Minibinder variants against a bacterial Roadblock/LAMTOR2 domain-containing protein

The binder covers two neighboring surfaces of this bacterial Roadblock/LAMTOR2 domain-containing protein: a largely hydrophobic face of the N-terminal helix, and a set of strands bearing aromatic and charged side chains.

Target sequence: MTALSNEEFAKAVDEIAAQTRGGRPVAYYDKDGDCIEFLATHANFWAERIDDLVTVYYDEQTDEVIGSLLKGVSTFIKKHPNCAICVEAGKVRLAHLFIAGGMLTEQAEKNKEFVVQIYRKLVRKAEETKAEAEIAGVC

The 85-residue minibinder meets them with two helices and the connecting loop.

Starting sequence: NDPDKLTYKEFRIVSKAHAFYAQKFYLLRRKKKVLEQLLEEARKGENGYDEQQTADYLNEVKAQIRETLAIVFYLDDIRALYDPN

This is the structural model for those sequences.
Amino acid sequence: MTALSNEEFAKAVDEIAAQTRGGRPVAYYDKDGDCIEFLATHANFWAERIDDLVTVYYDEQTDEVIGSLLKGVSTFIKKHPNCAICVEAGKVRLAHLFIAGGMLTEQAEKNKEFVVQIYRKLVRKAEETKAEAEIAGVC
Amino acid sequence: NDPDKLTYKEFRIVSKAHAFYAQKFYLLRRKKKVLEQLLEEARKGENGYDEQQTADYLNEVKAQIRETLAIVFYLDDIRALYDPN
Repeated sequence: MTALSNEEFAKAVDEIAAQTRGGRPVAYYDKDGDCIEFLATHANFWAERIDDLVTVYYDEQTDEVIGSLLKGVSTFIKKHPNCAICVEAGKVRLAHLFIAGGMLTEQAEKNKEFVVQIYRKLVRKAEETKAEAEIAGVC
Repeated sequence: NDPDKLTYKEFRIVSKAHAFYAQKFYLLRRKKKVLEQLLEEARKGENGYDEQQTADYLNEVKAQIRETLAIVFYLDDIRALYDPN
């Protein structure tokens, strides 16, 4: 094949990406941002930051919790070695991160029941989708 | 009126912008994954796309991801100025 213009190539890539966008839940660790993006359902969403670790995603139409952005993931894991966050073969289960976040919230704040309930919903969503992320460290 | 905090109206505006860029980050990440696969296939002669063009576009998408994530983090920090009690 001879070269496509850059615009034609970008359009071809967009079409391929659209065809491979399944409804399957996914979690992805971005090393540069030290963050995980989690979407249990492929839907339009709005977002609410609930603490330093978690910004929760809500379905725009139902307000159901459908995912989250987690920030400072590797730092959080290292800072809380006693929170039963299991890292196996460079992978972490998102449910472990959400359980840890909820436990720490309960210990630190009596009036954060809303945040604890969000963590419980996120644990359920992560367990239902068996969400994991590759967080293998850098050299 | 606390000048260091967001009103509810401001919070809603920032929240909509945040959601837009969070969705853009998600879609760009999907495109990156496609481009990584296409680049591997092009290097093996398996798909007919130009290897250099694919690598160049992948680098552009990576730059867009970095920019978009920075915006998401910035808007997320601004939204933290809202305190509903």

All structures and binding outcomes here come from computation, and none has been measured. Each mutant is made from the incumbent, the best design so far, and compared with it.

1. Gln53 to Ser ranks far lower. In the binder's second helix, Gln53 hydrogen bonds to target Asn6 and the backbone of Leu4 and Ser5, while resting against Phe9. Serine is probably too short to maintain that network, and the mutant has no reliable modelled pose.

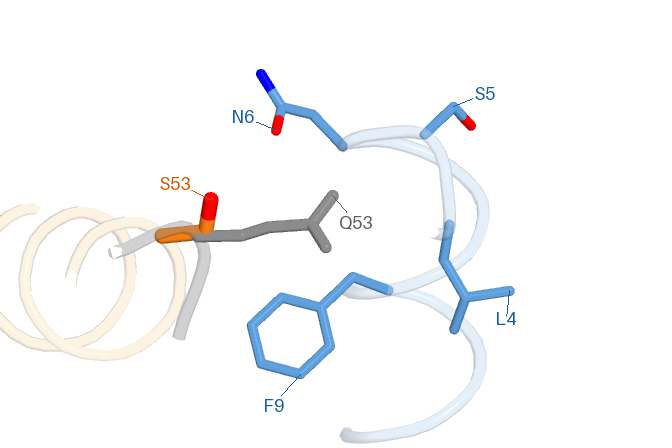
Gln53 to Ser, with the old side chain gray, the new one orange, and target Leu4, Ser5, Asn6 and Phe9 blue. Each close-up shows one of several predicted models, with close polar atoms joined by dashes; the description keeps to bonds found in a majority of the models.

2. Lys31 to Asp with Asp76 to Phe is computed to be unfavorable. Lys31, in the binder's first helix, touches target Val13 and pairs with Asp14. Binder Asp76, in the second, forms salt bridges with target Arg49 and Lys71 and a hydrogen bond with Thr55. Both edits remove complementary charges, so either could be responsible.

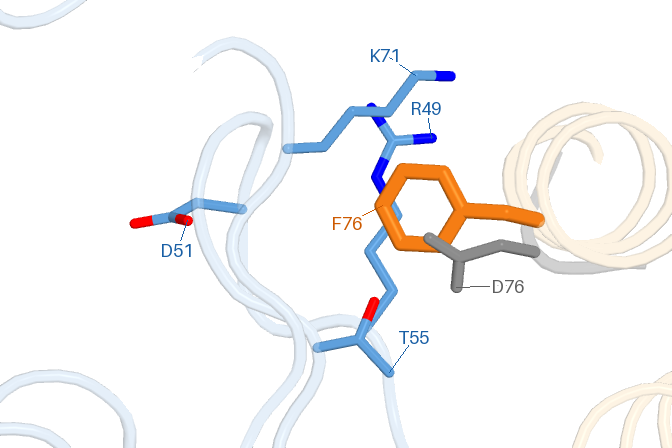
Asp76 to Phe, with target Arg49, Asp51, Thr55 and Lys71.

3. Thr54 to Met is inferior by the score. This second-helix threonine lies against target Phe9. A longer side chain may crowd that spot, though the mutant's placement is too uncertain to tell.

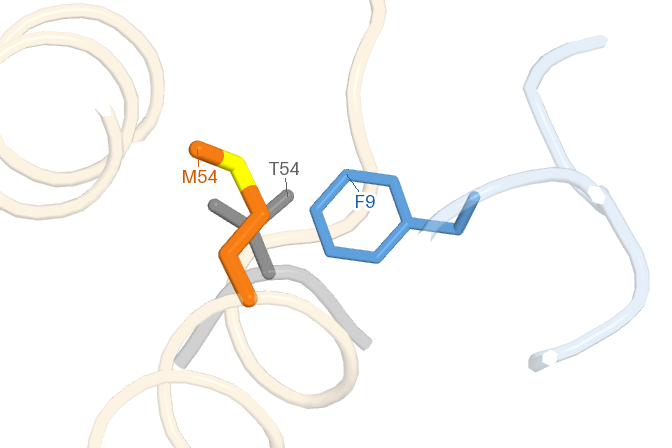
Thr54 to Met, beside target Phe9.

4. Leu35 to Tyr is predicted to destabilize the complex greatly. From the first helix, leucine meets target Phe9 and Val13. No dependable pose emerges, but tyrosine's bulky ring and polar hydroxyl plausibly suit this hydrophobic patch poorly.

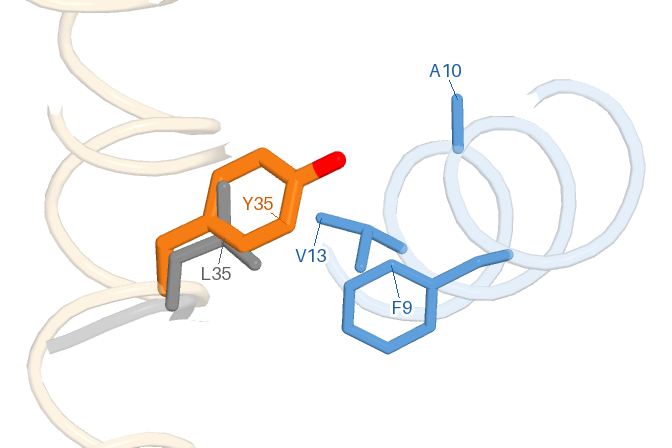
Leu35 to Tyr, with target Phe9, Ala10 and Val13.

5. Leu27 to Gln with Thr54 to Trp ranks lower. Binder Leu27 only grazes target Arg21, whereas position 54 faces target Phe9. Crowding there would agree with mutant 3, but the pose is uncertain and neither edit is isolated.

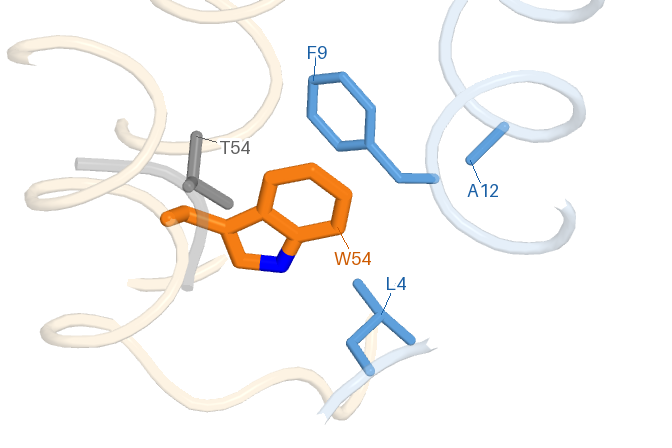
Thr54 to Trp, with target Leu4, Phe9 and Ala12.

6. Ser15 to Trp is predicted to be tolerated, with about the same rank. The first-helix serine just brushes target Ala47, while tryptophan reaches target Trp46. The added aromatic contact brings no clear benefit, and the edit is dropped.

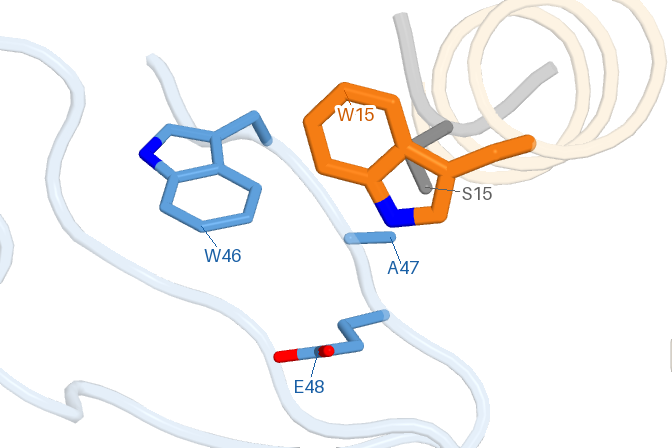
Ser15 to Trp, with target Trp46, Ala47 and Glu48.

7. Ala80 to Tyr ranks level with the incumbent. Near the end of the second helix, either residue leans on target Arg49, so the ring apparently adds little.

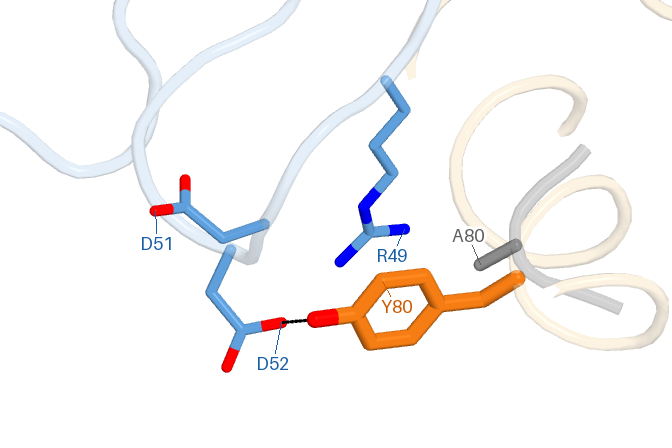
Ala80 to Tyr, with target Arg49, Asp51 and Asp52.

8. Asp76 to His is predicted to be damaging. Histidine still touches target Arg49 but loses the salt bridges to Arg49 and Lys71 and the hydrogen bond to Thr55. Binder Arg30 also leaves target Arg21. The basic patch seems to need a carboxylate at position 76, consistent with mutant 2.

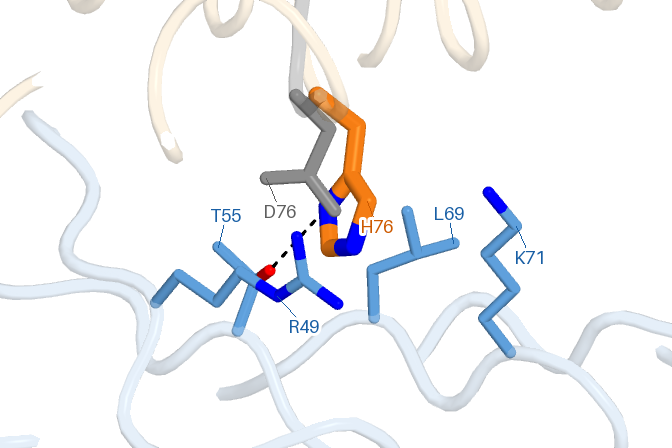
Asp76 to His, with target Arg49, Thr55, Leu69 and Lys71.

9. Ala80 to Ser is computed to be neutral. Serine gives up alanine's contact with target Arg49. Taken with the tyrosine result, this suggests position 80 contributes little.

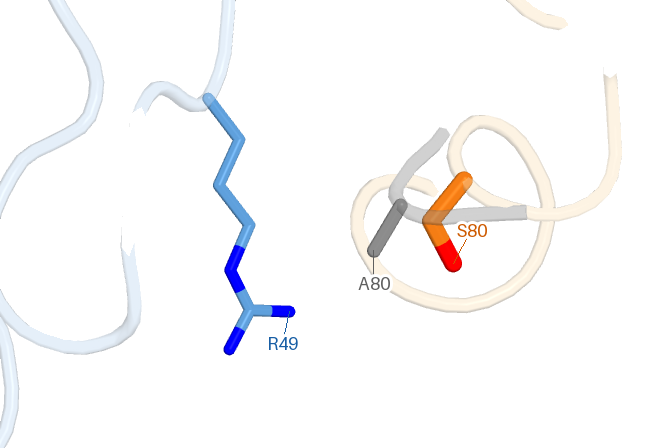
Ala80 to Ser, beside target Arg49.

10. Arg12 to Ile with Gln53 to Glu is far inferior by the score. Binder Arg12 has no lasting target contact, which casts suspicion on position 53. Glutamate matches glutamine's size but lacks its hydrogen-bond-donating amide. Without a trustworthy pose or separate tests, that explanation remains an inference.

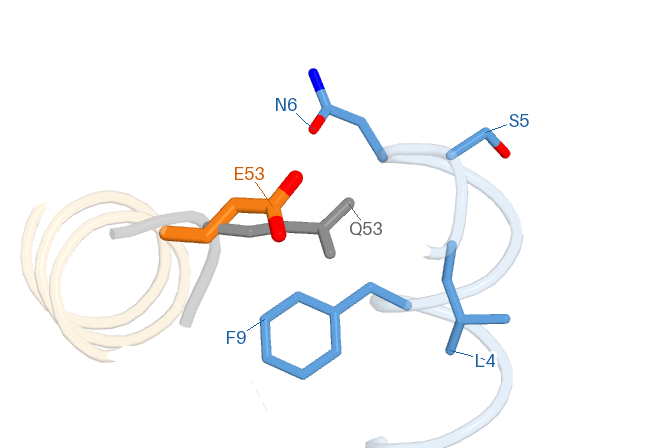
Gln53 to Glu, with target Leu4, Ser5, Asn6 and Phe9.

11. Leu27 to Arg leaves the rank about the same. Leucine's marginal contact with target Arg21 disappears and arginine finds no steady partner, so this first-helix position looks peripheral. The starting design is still the incumbent.

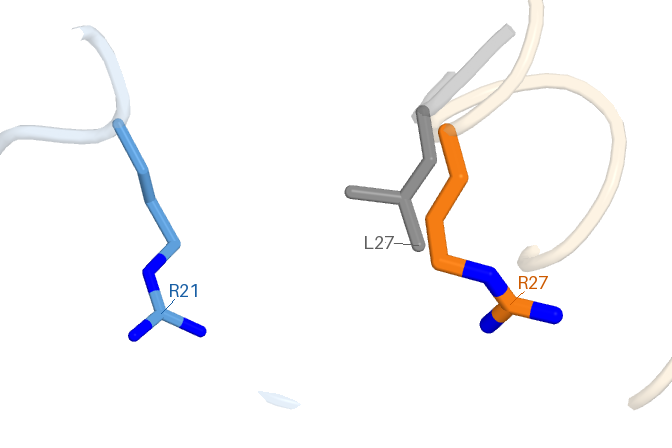
Leu27 to Arg, with target Arg21.

12. Arg79 to Leu is computed to be highly favorable. This second-helix arginine lies against target Glu48 without forming a salt bridge. Leucine instead contacts target Arg49, and binder Ala19 gains contact with target Ala47. Removing a positive charge near Arg49 while offering a nonpolar surface to its aliphatic stem may explain the gain. Leu79 is carried forward.

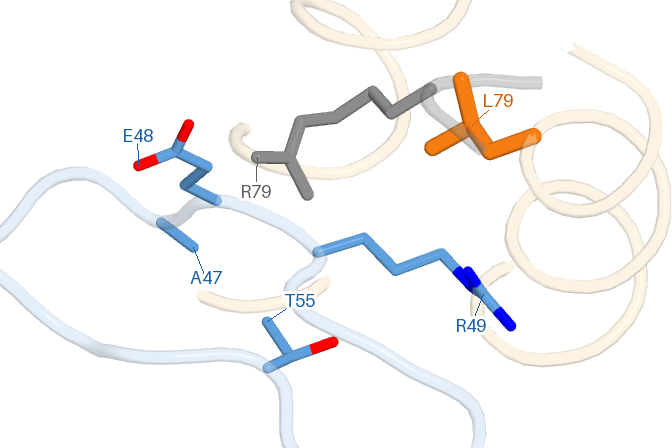
Arg79 to Leu, with target Ala47, Glu48, Arg49 and Thr55.

13. Leu35 to Phe with Leu79 to Phe ranks far lower than the new incumbent. Binder Phe35 still meets target Phe9 and Val13, and binder Phe79 touches target Glu48 and Arg49. However, binder Lys31 and Tyr57 lose target Val13, and binder Gln53 loses its bond to target Ser5. A ring at 35 may wedge the helices apart, echoing mutant 4, although Phe79 could share the blame.

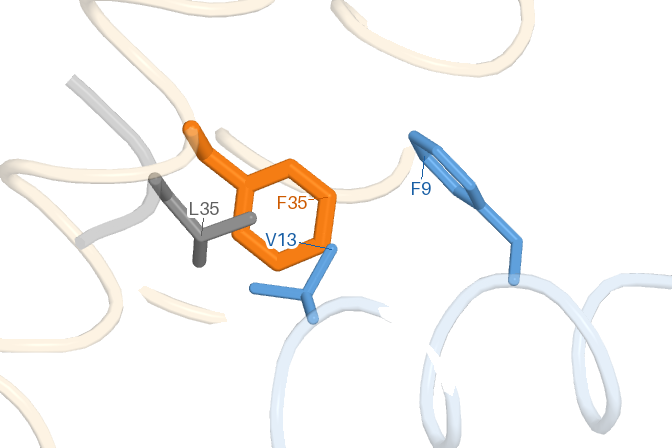
Leu35 to Phe, with target Phe9 and Val13.

14. Phe25 to Glu is about equal by the score. Both side chains reach target Glu37 from the first helix, but glutamate brings like charges together. Nearby contacts rearrange: binder Phe11 gains target Trp46 and Glu48, for example, while binder Gln23 loses its hydrogen bond to target Phe45. Gains and losses may cancel, and the edit is not kept.

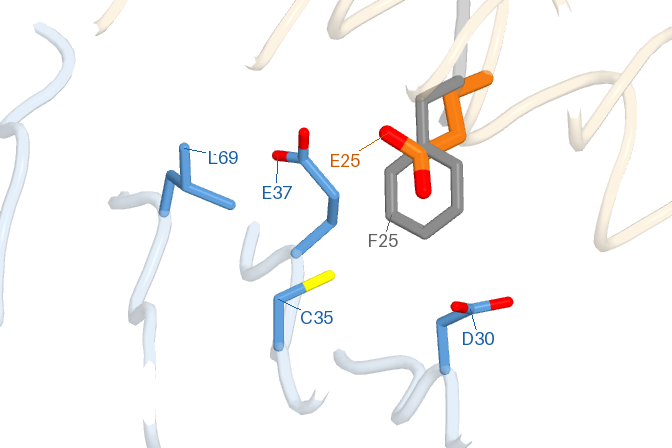
Phe25 to Glu, with target Asp30, Cys35, Glu37 and Leu69.

15. Gln23 to Phe is predicted to stabilize the complex. The first-helix glutamine touches target Phe45 and hydrogen bonds to its backbone. Phenylalanine gives up that bond and lies against target Asn44 and Phe45, suggesting that aromatic packing is worth more here. Phe23 joins the incumbent.

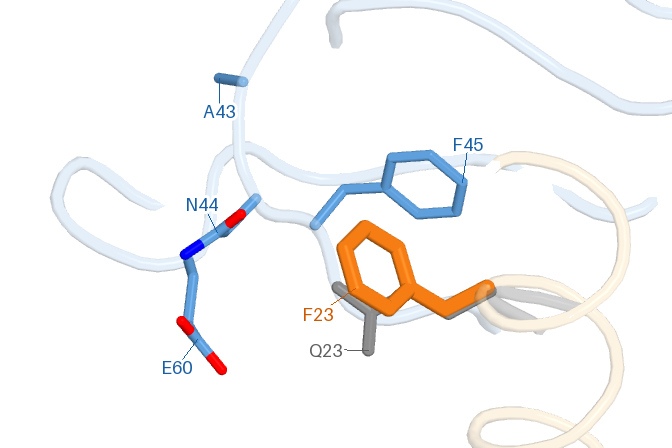
Gln23 to Phe, with target Ala43, Asn44, Phe45 and Glu60.

16. Val34 to Trp makes no clear difference to the rank. Valine, in the first helix, covers target Ile16 and Ala17, while tryptophan retains only Ile16. Contacts earlier in the binder helix also reshuffle. The extra bulk seems to offer nothing overall, and valine stays.

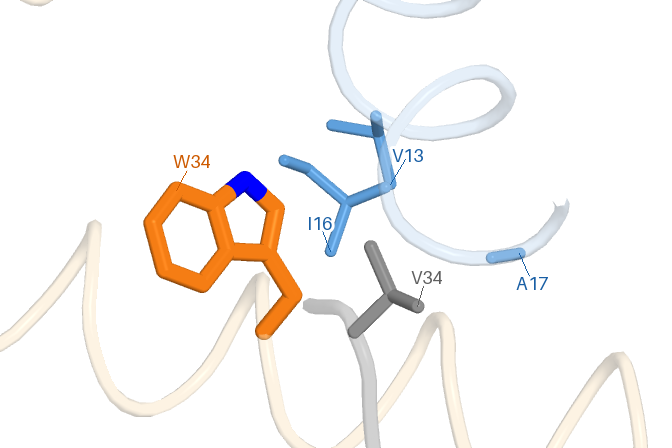
Val34 to Trp, with target Val13, Ile16 and Ala17.

17. Arg29 to Leu with Leu69 to Arg is predicted to be advantageous. On the first helix, position 29 keeps target Tyr28 and trades a salt bridge with Glu37 for packing against Asp30 and Glu37. On the second, position 69 leaves target Cys35 for Asp30, Asp32 and Gly33, forming a salt bridge with Asp30. Arginine plausibly suits that acidic patch, but the whole pose shifts and neither edit can be credited alone. Both are kept.

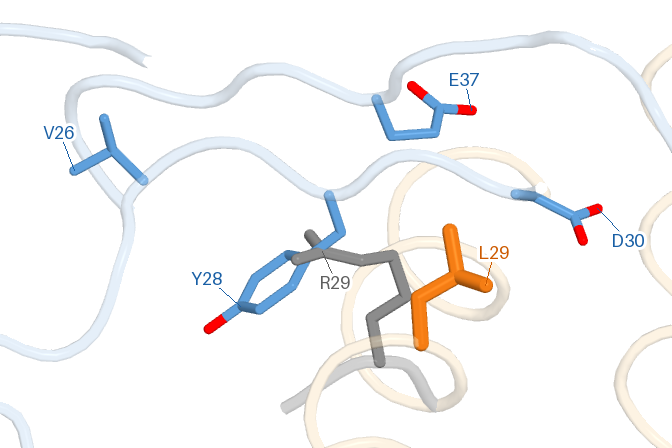
Arg29 to Leu, with target Val26, Tyr28, Asp30 and Glu37.

The best design is mutant 17, which carries Gln23 to Phe, Arg29 to Leu, Leu69 to Arg and Arg79 to Leu. It ranks far higher than the start, and its interface is modelled with confidence.

Final sequence: NDPDKLTYKEFRIVSKAHAFYAFKFYLLLRKKKVLEQLLEEARKGENGYDEQQTADYLNEVKAQIRETRAIVFYLDDILALYDPN

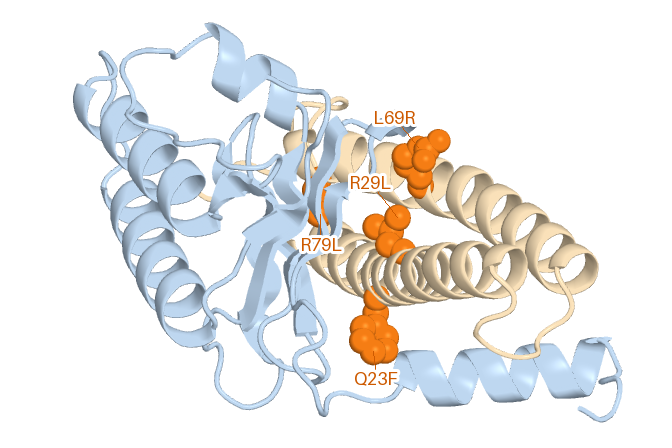
The final complex, with the target pale blue, the binder pale orange, and side chains that differ from the start as orange spheres.

Against the target's N-terminal helix, the predictions favor glutamine at binder position 53 for hydrogen bonding, with Leu35 and a compact Thr54 around target Phe9. Across the strands, they favor aspartate at 76 for target Arg49 and Lys71, phenylalanine at 23 against target Phe45, and leucine at 79, which rests on target Ala47 in the final pose. They also favor binder Leu29 and Arg69 as a pair around target Asp30.

By the same predictions, avoid aromatic rings at 35, larger side chains at 54, arginine at 79, and losing the amide at 53 or the negative charge at 76. Binder positions 15, 25, 27, 34 and 80 accept the single edits tried with little computed effect.